# Mutating a nanobody against a VapC family toxin

The starting design is a 114-residue nanobody aimed at a type II toxin-antitoxin system VapC family toxin from Ignavibacteria. All structures and binding effects here are model predictions, and experiments might show something different.

Target: MKNKGILIDSDVIIWFLRGKPEVVEKLSILFDSSHLFVSVITITGIFARAKKSEIKIIDDLFTSLGIVEINTKIVKLAGSFINEYRKSSMVEIADDLIAASVKINNLMFFTFNKKHYPMCGNEELL

Starting design: QVQLVETGGGLVQPGGSLRLSCTASGFDFSDSVMTWYRQAPGKQRELVAVIIPIGGIPNYTDSVRGRFTISRDNTKNMVYLQMNSLKPEDTAVYYCNVFLSSSWGQGTQVTVSS

Computed backbone of the complex, before any changes:
């Protein structure tokens, strides 16, 4: 667990920006004990919703996180998830890319939207 | 370097009030997430309140919600914790901090006892 990095999903970041104490405290603990990452997909989603006044705190947070880029291995694996979970109303294309990023990079995954990630097992989910 | 100085603690009876102050320097205060923690004897330090820099609604743990109010003054680089309806279980050393800082002030002792 301590040797694996942790990918942080957008809902966790959103609750942090809203100051939810349980999330702020959890992230503080994780920053102290682990390497934390964010996907470029998540970065896009956060900036799409960000108020102008939030940009600096978001940028500062992202400089404290490792960034997971999307590459060919990730998109190929995400394509297989799209095919496998085509009929699920809870799994969107962005979820497939994030899940593929978790698996290709051998990361743990911190999300409050576990229903969106049926391809992730309990050994990957925090 | 981050520097934090907490003041305003003291001895108060149950049901009383105190206002803690935190003077902060060494970082961009107006764009920082500020926190209050407390540490009771023999316990680990625990977060009690958070305030987001940009006019954000303050947030609290359930144990203090409705009784404590966190606020900030960006012109003075100060964070406050107004504590009302104090209980003996609020007895602790109170610390302010900025998110992710490993630097701590000396804290300020709050003792709630009859």
């Amino acid at each position: 667990m301590k040797n694996k990095g942790i990918l942080i999903d957008s809902d966790v970041i959103i609750w942090f920006l809203r100051g939810k104490p349980e999330v702020v405290e959890k992230l503080s603990i994780l920053f102290d004990s682990s390497h934390l990452f964010v996907s470029v997909i998540t970065i896009t989603g956060i900036f799409a919703r960000a108020k102008k006044s939030e940009i600096k705190i978001i940028d500062d947070l992202f400089t404290s996180l490792g960034i997971v880029e999307i590459n060919t291995k990730i998109v190929k694996l995400a394509g297989s998830f799209i095919n496998e979970y085509r009929k699920s109303s809870m799994v969107e294309i962005a979820d497939d890319l994030i899940a593929a990023s978790v698996k290709i990079n051998n990361l743990m995954f911190f999300t409050f939207n576990k229903k969106h990630y049926p391809m992730c097992g309990n050994e990957e989910l925090l | 370097q981050v520097q934090l100085v907490e003041t305003g603690g003291g001895l108060v009876q149950p049901g009383g009030s105190l206002r803690l102050s935190c003077t902060a320097s060494g970082f961009d205060f107006s764009d920082s997430v500020m926190t209050w923690y407390r540490q009771a004897p023999g316990k680990q330090r625990e977060l009690v309140a958070v305030i987001i820099p940009i006019g954000g609604i303050p947030n609290y743990t359930d144990s203090v919600r409705g009784r404590f109010t966190i606020s900030r003054d960006n012109t003075k680089n100060m964070v406050y914790l107004q504590m009302n309806s104090l209980k003996p279980e609020d007895t602790a050393v109170y610390y302010c901090n900025v998110f992710l800082s490993s630097s701590w002030g000396q804290g300020t002792q709050v003792t709630v006892s009859s």

Numbering runs sequentially along each chain, without an antibody scheme. The binder's CDR2 lies across a target loop and its neighbouring helices: V50 touches target G19, P21 and V24, I52 touches L17, G19 and I57, and N59 hydrogen-bonds to the backbone of R18. Binder P53 and I54 meet target I57 and S53, respectively.

In CDR3, F99 rests against target F16, V24, L27, S28 and F31, with binder L100 also on F31. D31 in CDR1 meets target K56, while framework residues L47 and T61 lie against target P21.

## I52→M

Q: For predicted binding, is the I52→M variant an upgrade or a downgrade?

A: A large upgrade, and it becomes the best design so far. Methionine keeps the contacts with target L17 and G19 but leaves I57, while binder L47 gains a backbone hydrogen bond to target E25. The flexible, unbranched side chain may let the binder settle more comfortably.

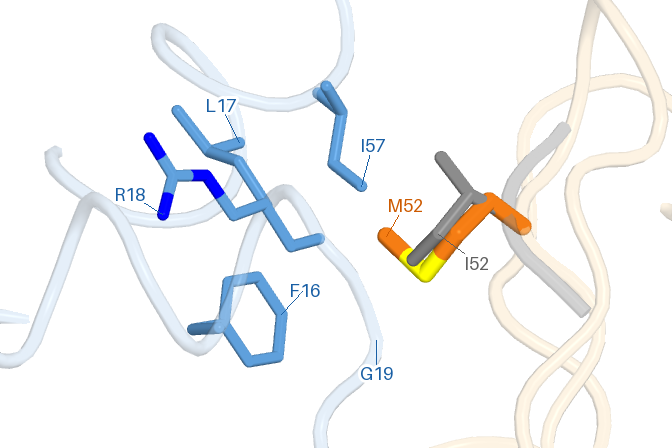
I52→M near target L17, G19 and I57, with the old side chain gray, the new one orange and target residues blue. Dashes in these pictures mark polar contacts in a single prediction; the text counts only contacts that most of the models share.

## N59→D

Q: Would the N59→D variant be expected to bind less well than the best design so far?

A: Yes, less well. This CDR2 position loses its hydrogen bond to the target's R18 backbone and its contact with G19, and binder T61 leaves target P21. Aspartate lacks asparagine's hydrogen-donating amide, a likely cause.

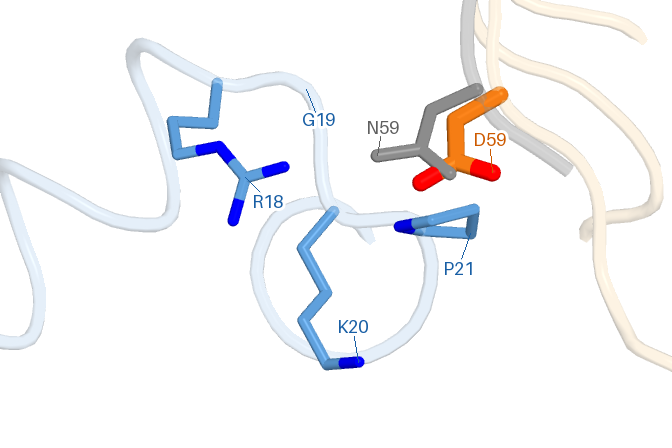
N59→D beside target R18, G19 and P21.

## V50→S

Q: Claim: the V50→S variant is a better predicted binder than the best design so far. Agree or disagree?

A: Disagree; it is far worse, with no reliable binding arrangement. Small, polar serine probably cannot replace valine's nonpolar fit against target G19, P21 and V24.

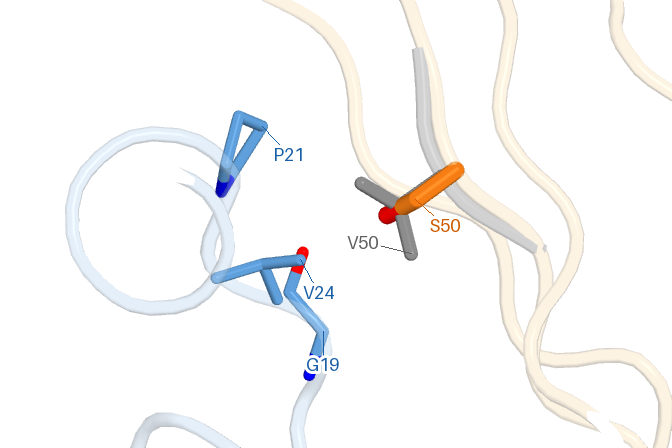
V50→S laid onto the earlier design's pose, with target G19, P21 and V24.

## V50→M

Q: Is V50→M a predicted upgrade or downgrade?

A: A large downgrade, again without a trustworthy pose. Methionine is nonpolar but longer than valine, suggesting that the space against target G19, P21 and V24 demands a particular size and shape.

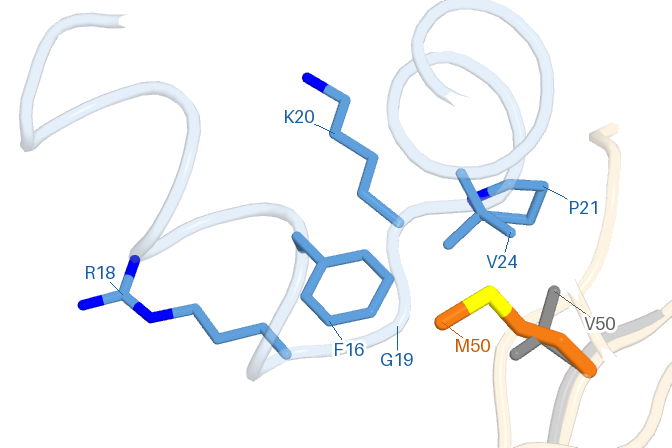
V50→M laid onto the earlier design's pose, near target G19, P21 and V24.

## D31→S and L100→F

Q: Would the variant with D31→S and L100→F be predicted to bind less well than the best design so far?

A: Yes, less well. Binder S31 stays against target K56 and adds a hydrogen bond to D60, but binder F100 loses leucine's steady contact with target F31. Binder F99 gains a backbone hydrogen bond to target S28, while L47 loses its bond to target E25. Neither mutation can be blamed separately.

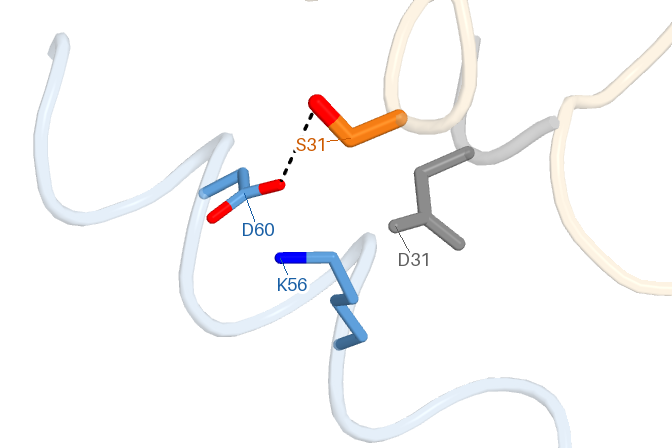
D31→S with target K56 and D60.

## M52→S and F99→Q

Q: Claim: M52→S with F99→Q improves predicted binding. Agree or disagree?

A: Disagree; it is much worse, and the binder cannot be placed with confidence. Polar side chains replace both the methionine on target L17 and G19 and the ring on target F16, V24, L27, S28 and F31. Either loss of nonpolar surface could be responsible.

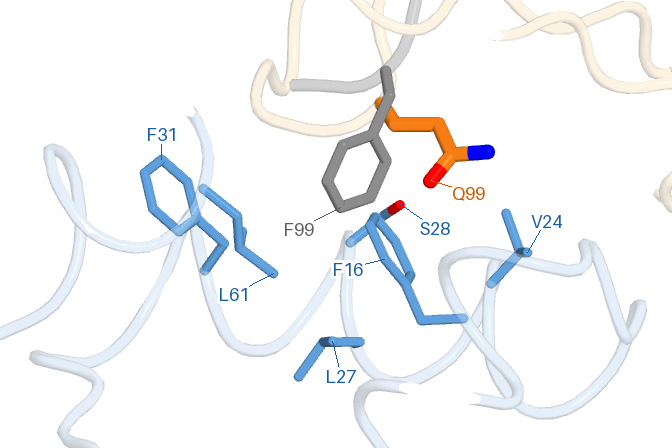
F99→Q near target F16, V24, L27 and F31.

## D31→K

Q: For modelled binding, is D31→K an upgrade or a downgrade?

A: A large downgrade. Aspartate sits against target K56, whereas lysine only grazes target D60, and binder L47 loses its hydrogen bond to target E25. Repulsion between the new positive charge and K56 is a plausible reason.

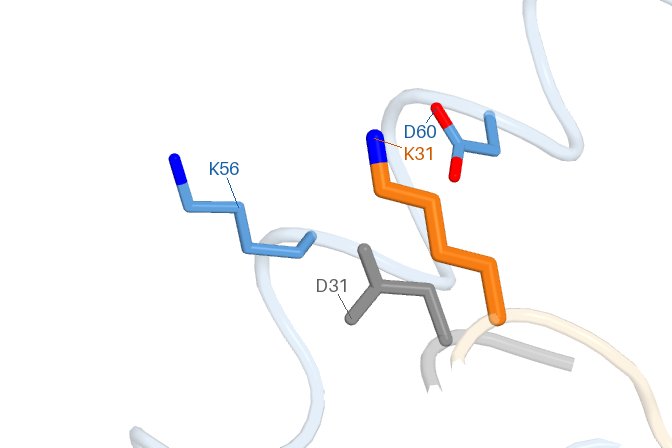
D31→K with target K56 and D60.

## I54→D and L100→F

Q: Should we expect the variant with I54→D and L100→F to bind less well than the best design so far?

A: Yes, less well. Binder D54 hardly reaches target S53, which isoleucine rests against. F100 keeps contact with target F31 this time, but binder L47's hydrogen bond to target E25 disappears. Both variants containing L100→F fall short, which casts suspicion on the bulky ring without isolating it.

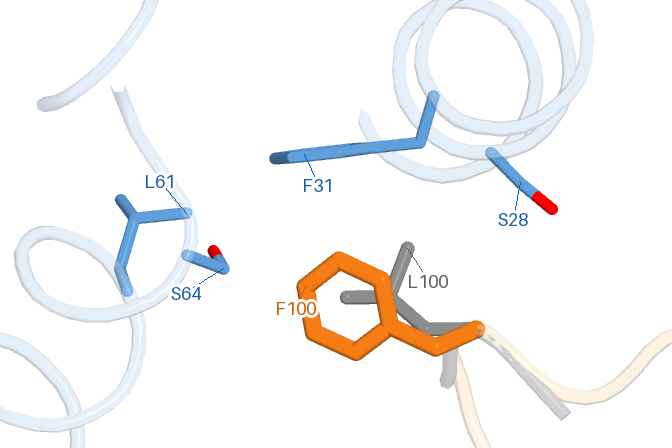
L100→F near target S28, F31 and L61.

## L100→P

Q: Claim: the L100→P variant is a better predicted binder than the best design so far. Agree or disagree?

A: Agree, it is better, and the mutation is carried forward. Proline touches target F31 just as leucine does, so the contacts do not explain the gain. Its constrained backbone may steady CDR3 next to binder F99.

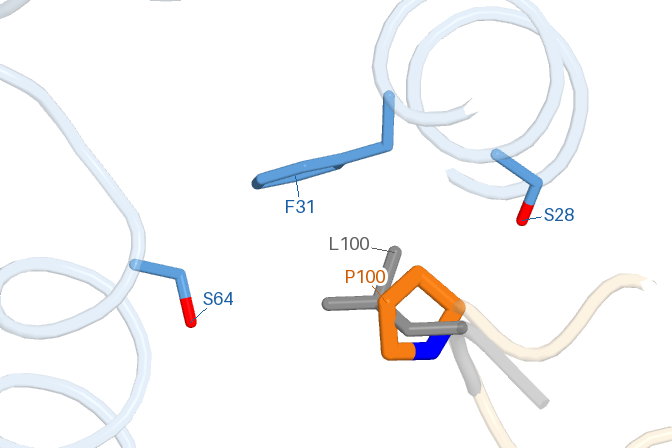
L100→P near target S28 and F31.

## P53→I

Q: Is P53→I an upgrade or a downgrade in predicted binding?

A: A downgrade. Both side chains lie against target I57, so the contacts offer no explanation. Proline may help hold CDR2 in a suitable shape.

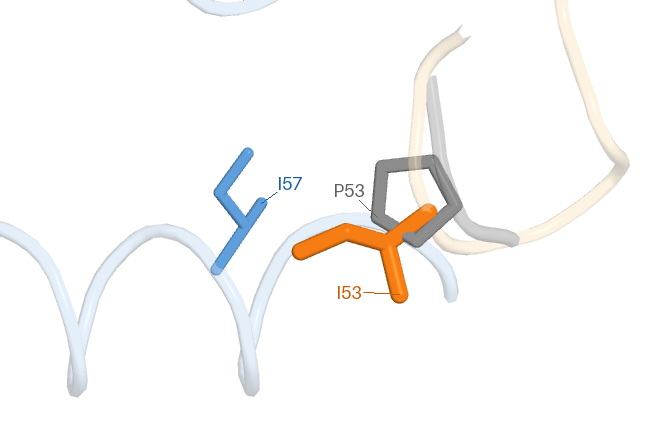
P53→I beside target I57.

## F99→V

Q: Would F99→V be predicted to weaken binding?

A: Yes, greatly, and no dependable pose emerges. Valine is nonpolar but probably too short to span the patch from target F16 and V24 to L27, S28 and F31, as phenylalanine does.

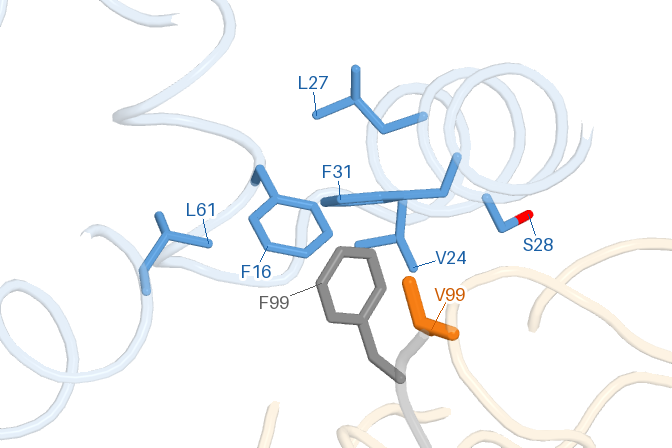
F99→V near target F16, V24, L27 and F31.

## F99→M

Q: Claim: F99→M makes a better predicted binder. Agree or disagree?

A: Disagree; it is far worse, and its placement is uncertain. Methionine restores much of the bulk that valine lacks, so the patch around target F16 and F31 seems to favor a broad, flat aromatic ring.

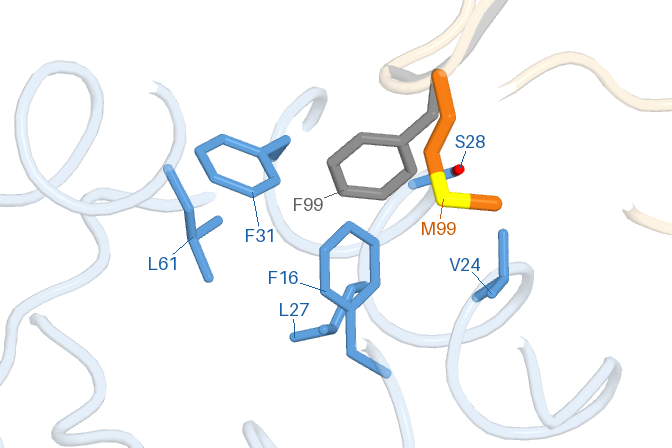
F99→M laid onto the earlier design's pose, near target F16, V24, L27 and F31.

## M52→Q and I54→V

Q: Is the variant with M52→Q and I54→V a predicted upgrade or downgrade?

A: A downgrade. Binder Q52 trades methionine's packing on target L17 and G19 for hydrogen bonding to the backbone of F16 and L17, while binder V54 still touches target S53. The new bonds may not repay the cost of stripping water from an amide, though the shorter valine could also contribute.

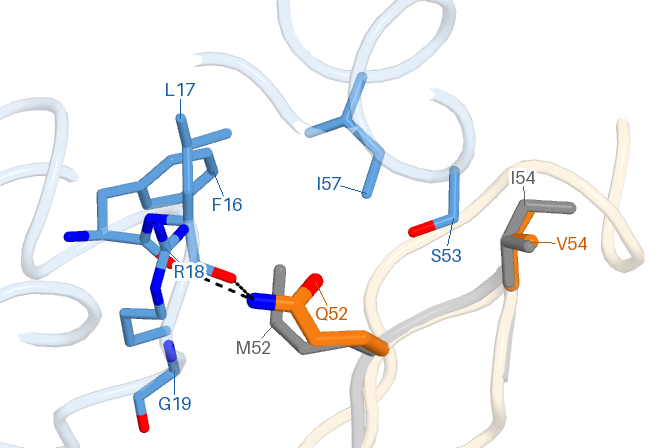
M52→Q and I54→V near target F16, L17, G19 and S53.

## P53→L

Q: Would the P53→L variant be expected to bind less well than the best design so far?

A: Yes, less well. Like isoleucine, leucine preserves the contact with target I57. This again suggests that proline offers something beyond nonpolar surface, perhaps its restraint on the loop.

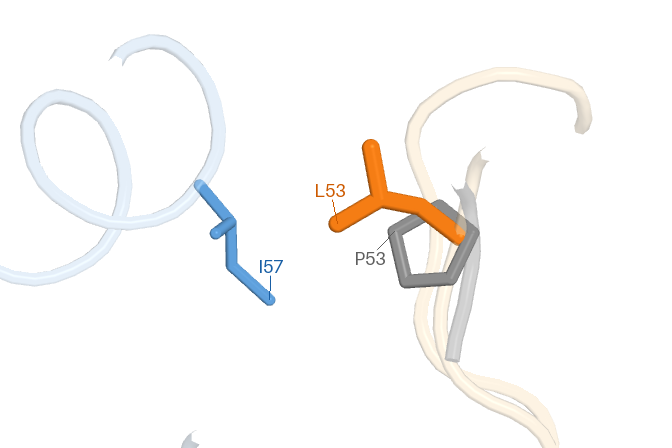
P53→L beside target I57.

## V50→P and F99→E

Q: Claim: V50→P with F99→E improves predicted binding. Agree or disagree?

A: Disagree; it is much worse, with no convincing pose. Proline may distort the binder strand facing target G19, P21 and V24, while glutamate brings charge to the largely nonpolar patch around target F16 and F31. Their effects cannot be separated.

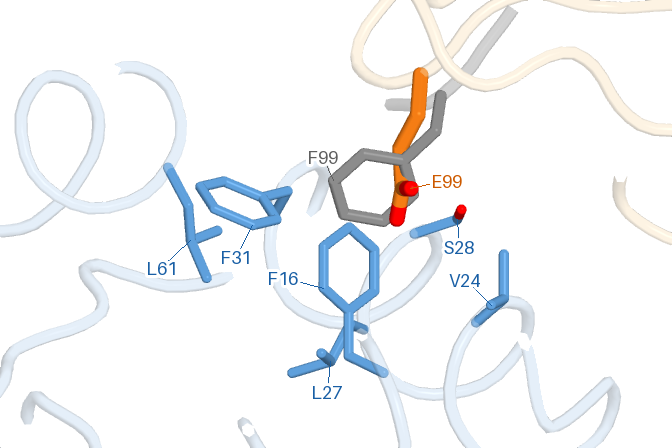
F99→E laid onto the earlier design's pose, near target F16, V24, L27 and F31.

## P53→R

Q: For computed binding, is P53→R an upgrade or a downgrade?

A: A large downgrade. Arginine keeps the contact with target I57 and also reaches K56. Binder M52 picks up target F16, but binder I54 leaves target S53. Placing a positive charge beside K56 may compound the loss of proline's rigidity.

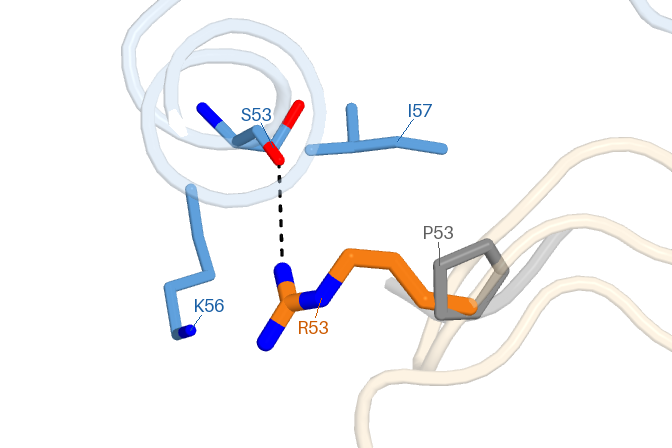
P53→R with target S53, K56 and I57.

## V33→R

Q: Would V33→R be predicted to weaken binding?

A: Yes, sharply, leaving no reliable pose. This CDR1 valine only brushes target F16 and I57, but a long, charged arginine probably cannot be accommodated between the binder and those nonpolar residues.

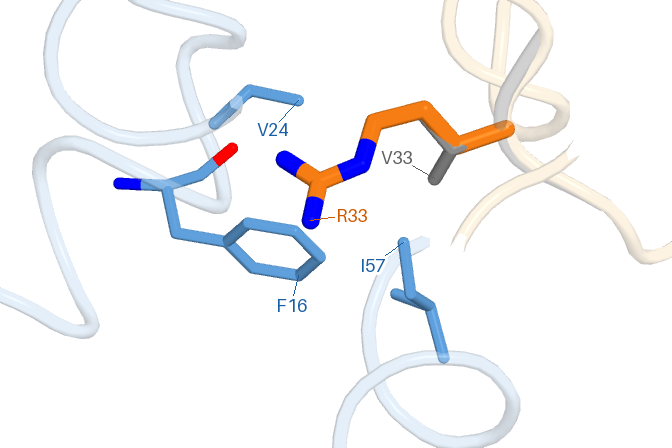
V33→R laid onto the earlier design's pose, with target F16, V24 and I57.

## D31→S and G55→S

Q: Claim: the variant with D31→S and G55→S is a better predicted binder than the best design so far. Agree or disagree?

A: Agree, it is better, and both mutations are kept. Binder S31 remains against target K56 but gives up the salt bridge that aspartate makes in the preceding best design. In CDR2, S55 grazes target S53, where glycine has no steady contact. These changes do not clearly explain the gain, and neither mutation can be credited alone.

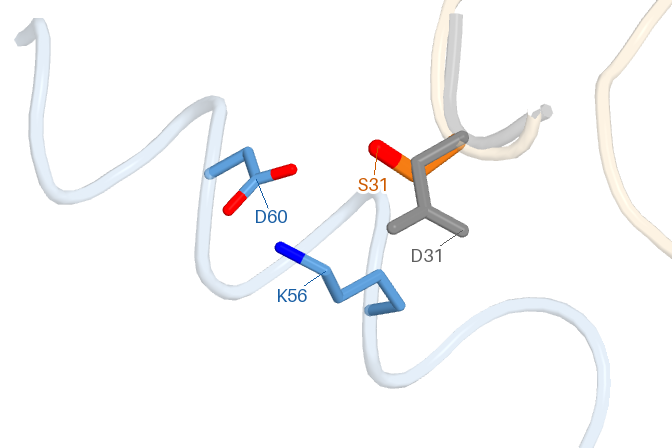
D31→S with target K56 and D60.

## N59→G

Q: Is N59→G a predicted upgrade or downgrade?

A: A large downgrade. Glycine loses the hydrogen bond to the target's R18 backbone and the contact with G19, and scarcely touches P21. Binder L47 also loses its contact with target V24 and its bond to E25. Together with N59→D, this suggests that asparagine's amide helps anchor the binder on the target loop.

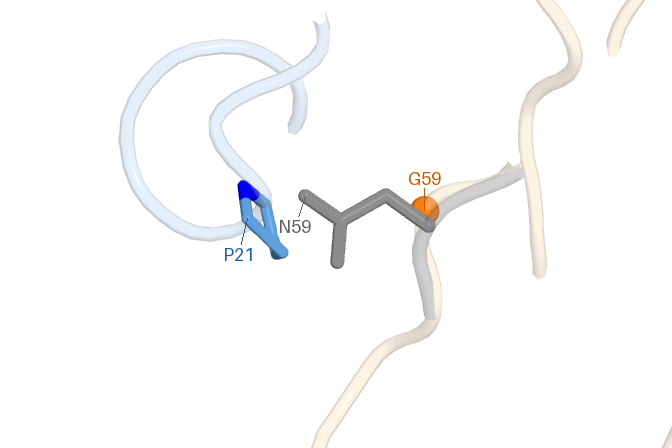
N59→G near target P21, with the old binder laid onto the new pose.

## The final design

The best design overall carries D31→S, I52→M, G55→S and L100→P. It is predicted to bind far better than the start, and its interface is modelled with confidence.

Final design: QVQLVETGGGLVQPGGSLRLSCTASGFDFSSSVMTWYRQAPGKQRELVAVIMPISGIPNYTDSVRGRFTISRDNTKNMVYLQMNSLKPEDTAVYYCNVFPSSSWGQGTQVTVSS

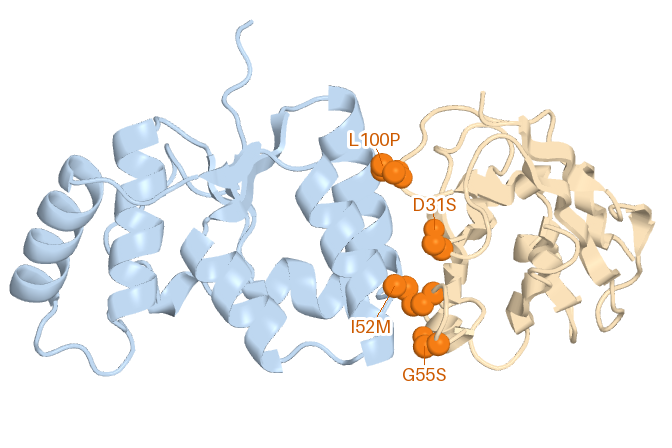
The final complex, with the target pale blue, the binder pale orange and side chains that differ from the start as orange spheres.

## What this target wants

The predictions favor an aromatic ring at binder position 99, covering target F16, V24, L27, S28 and F31, and a compact, nonpolar valine at 50, against target G19, P21 and V24. Every replacement tried at either position leaves the pose uncertain. They also favor asparagine at binder 59 for hydrogen bonding to the target's R18 backbone, and methionine over isoleucine at 52, against target L17 and G19.

Around this core, proline is preferred at binder 53 and 100, facing target I57 and F31, respectively. Serines at binder 31 and 55 are favored as a pair, and a salt bridge to target K56 appears dispensable.

The predictions argue against positive charge at binder 31 or 53, near target K56, and against a bulky, charged residue at 33. Added hydrogen bonds do not guarantee a gain, and preserving the close nonpolar fit appears to matter more.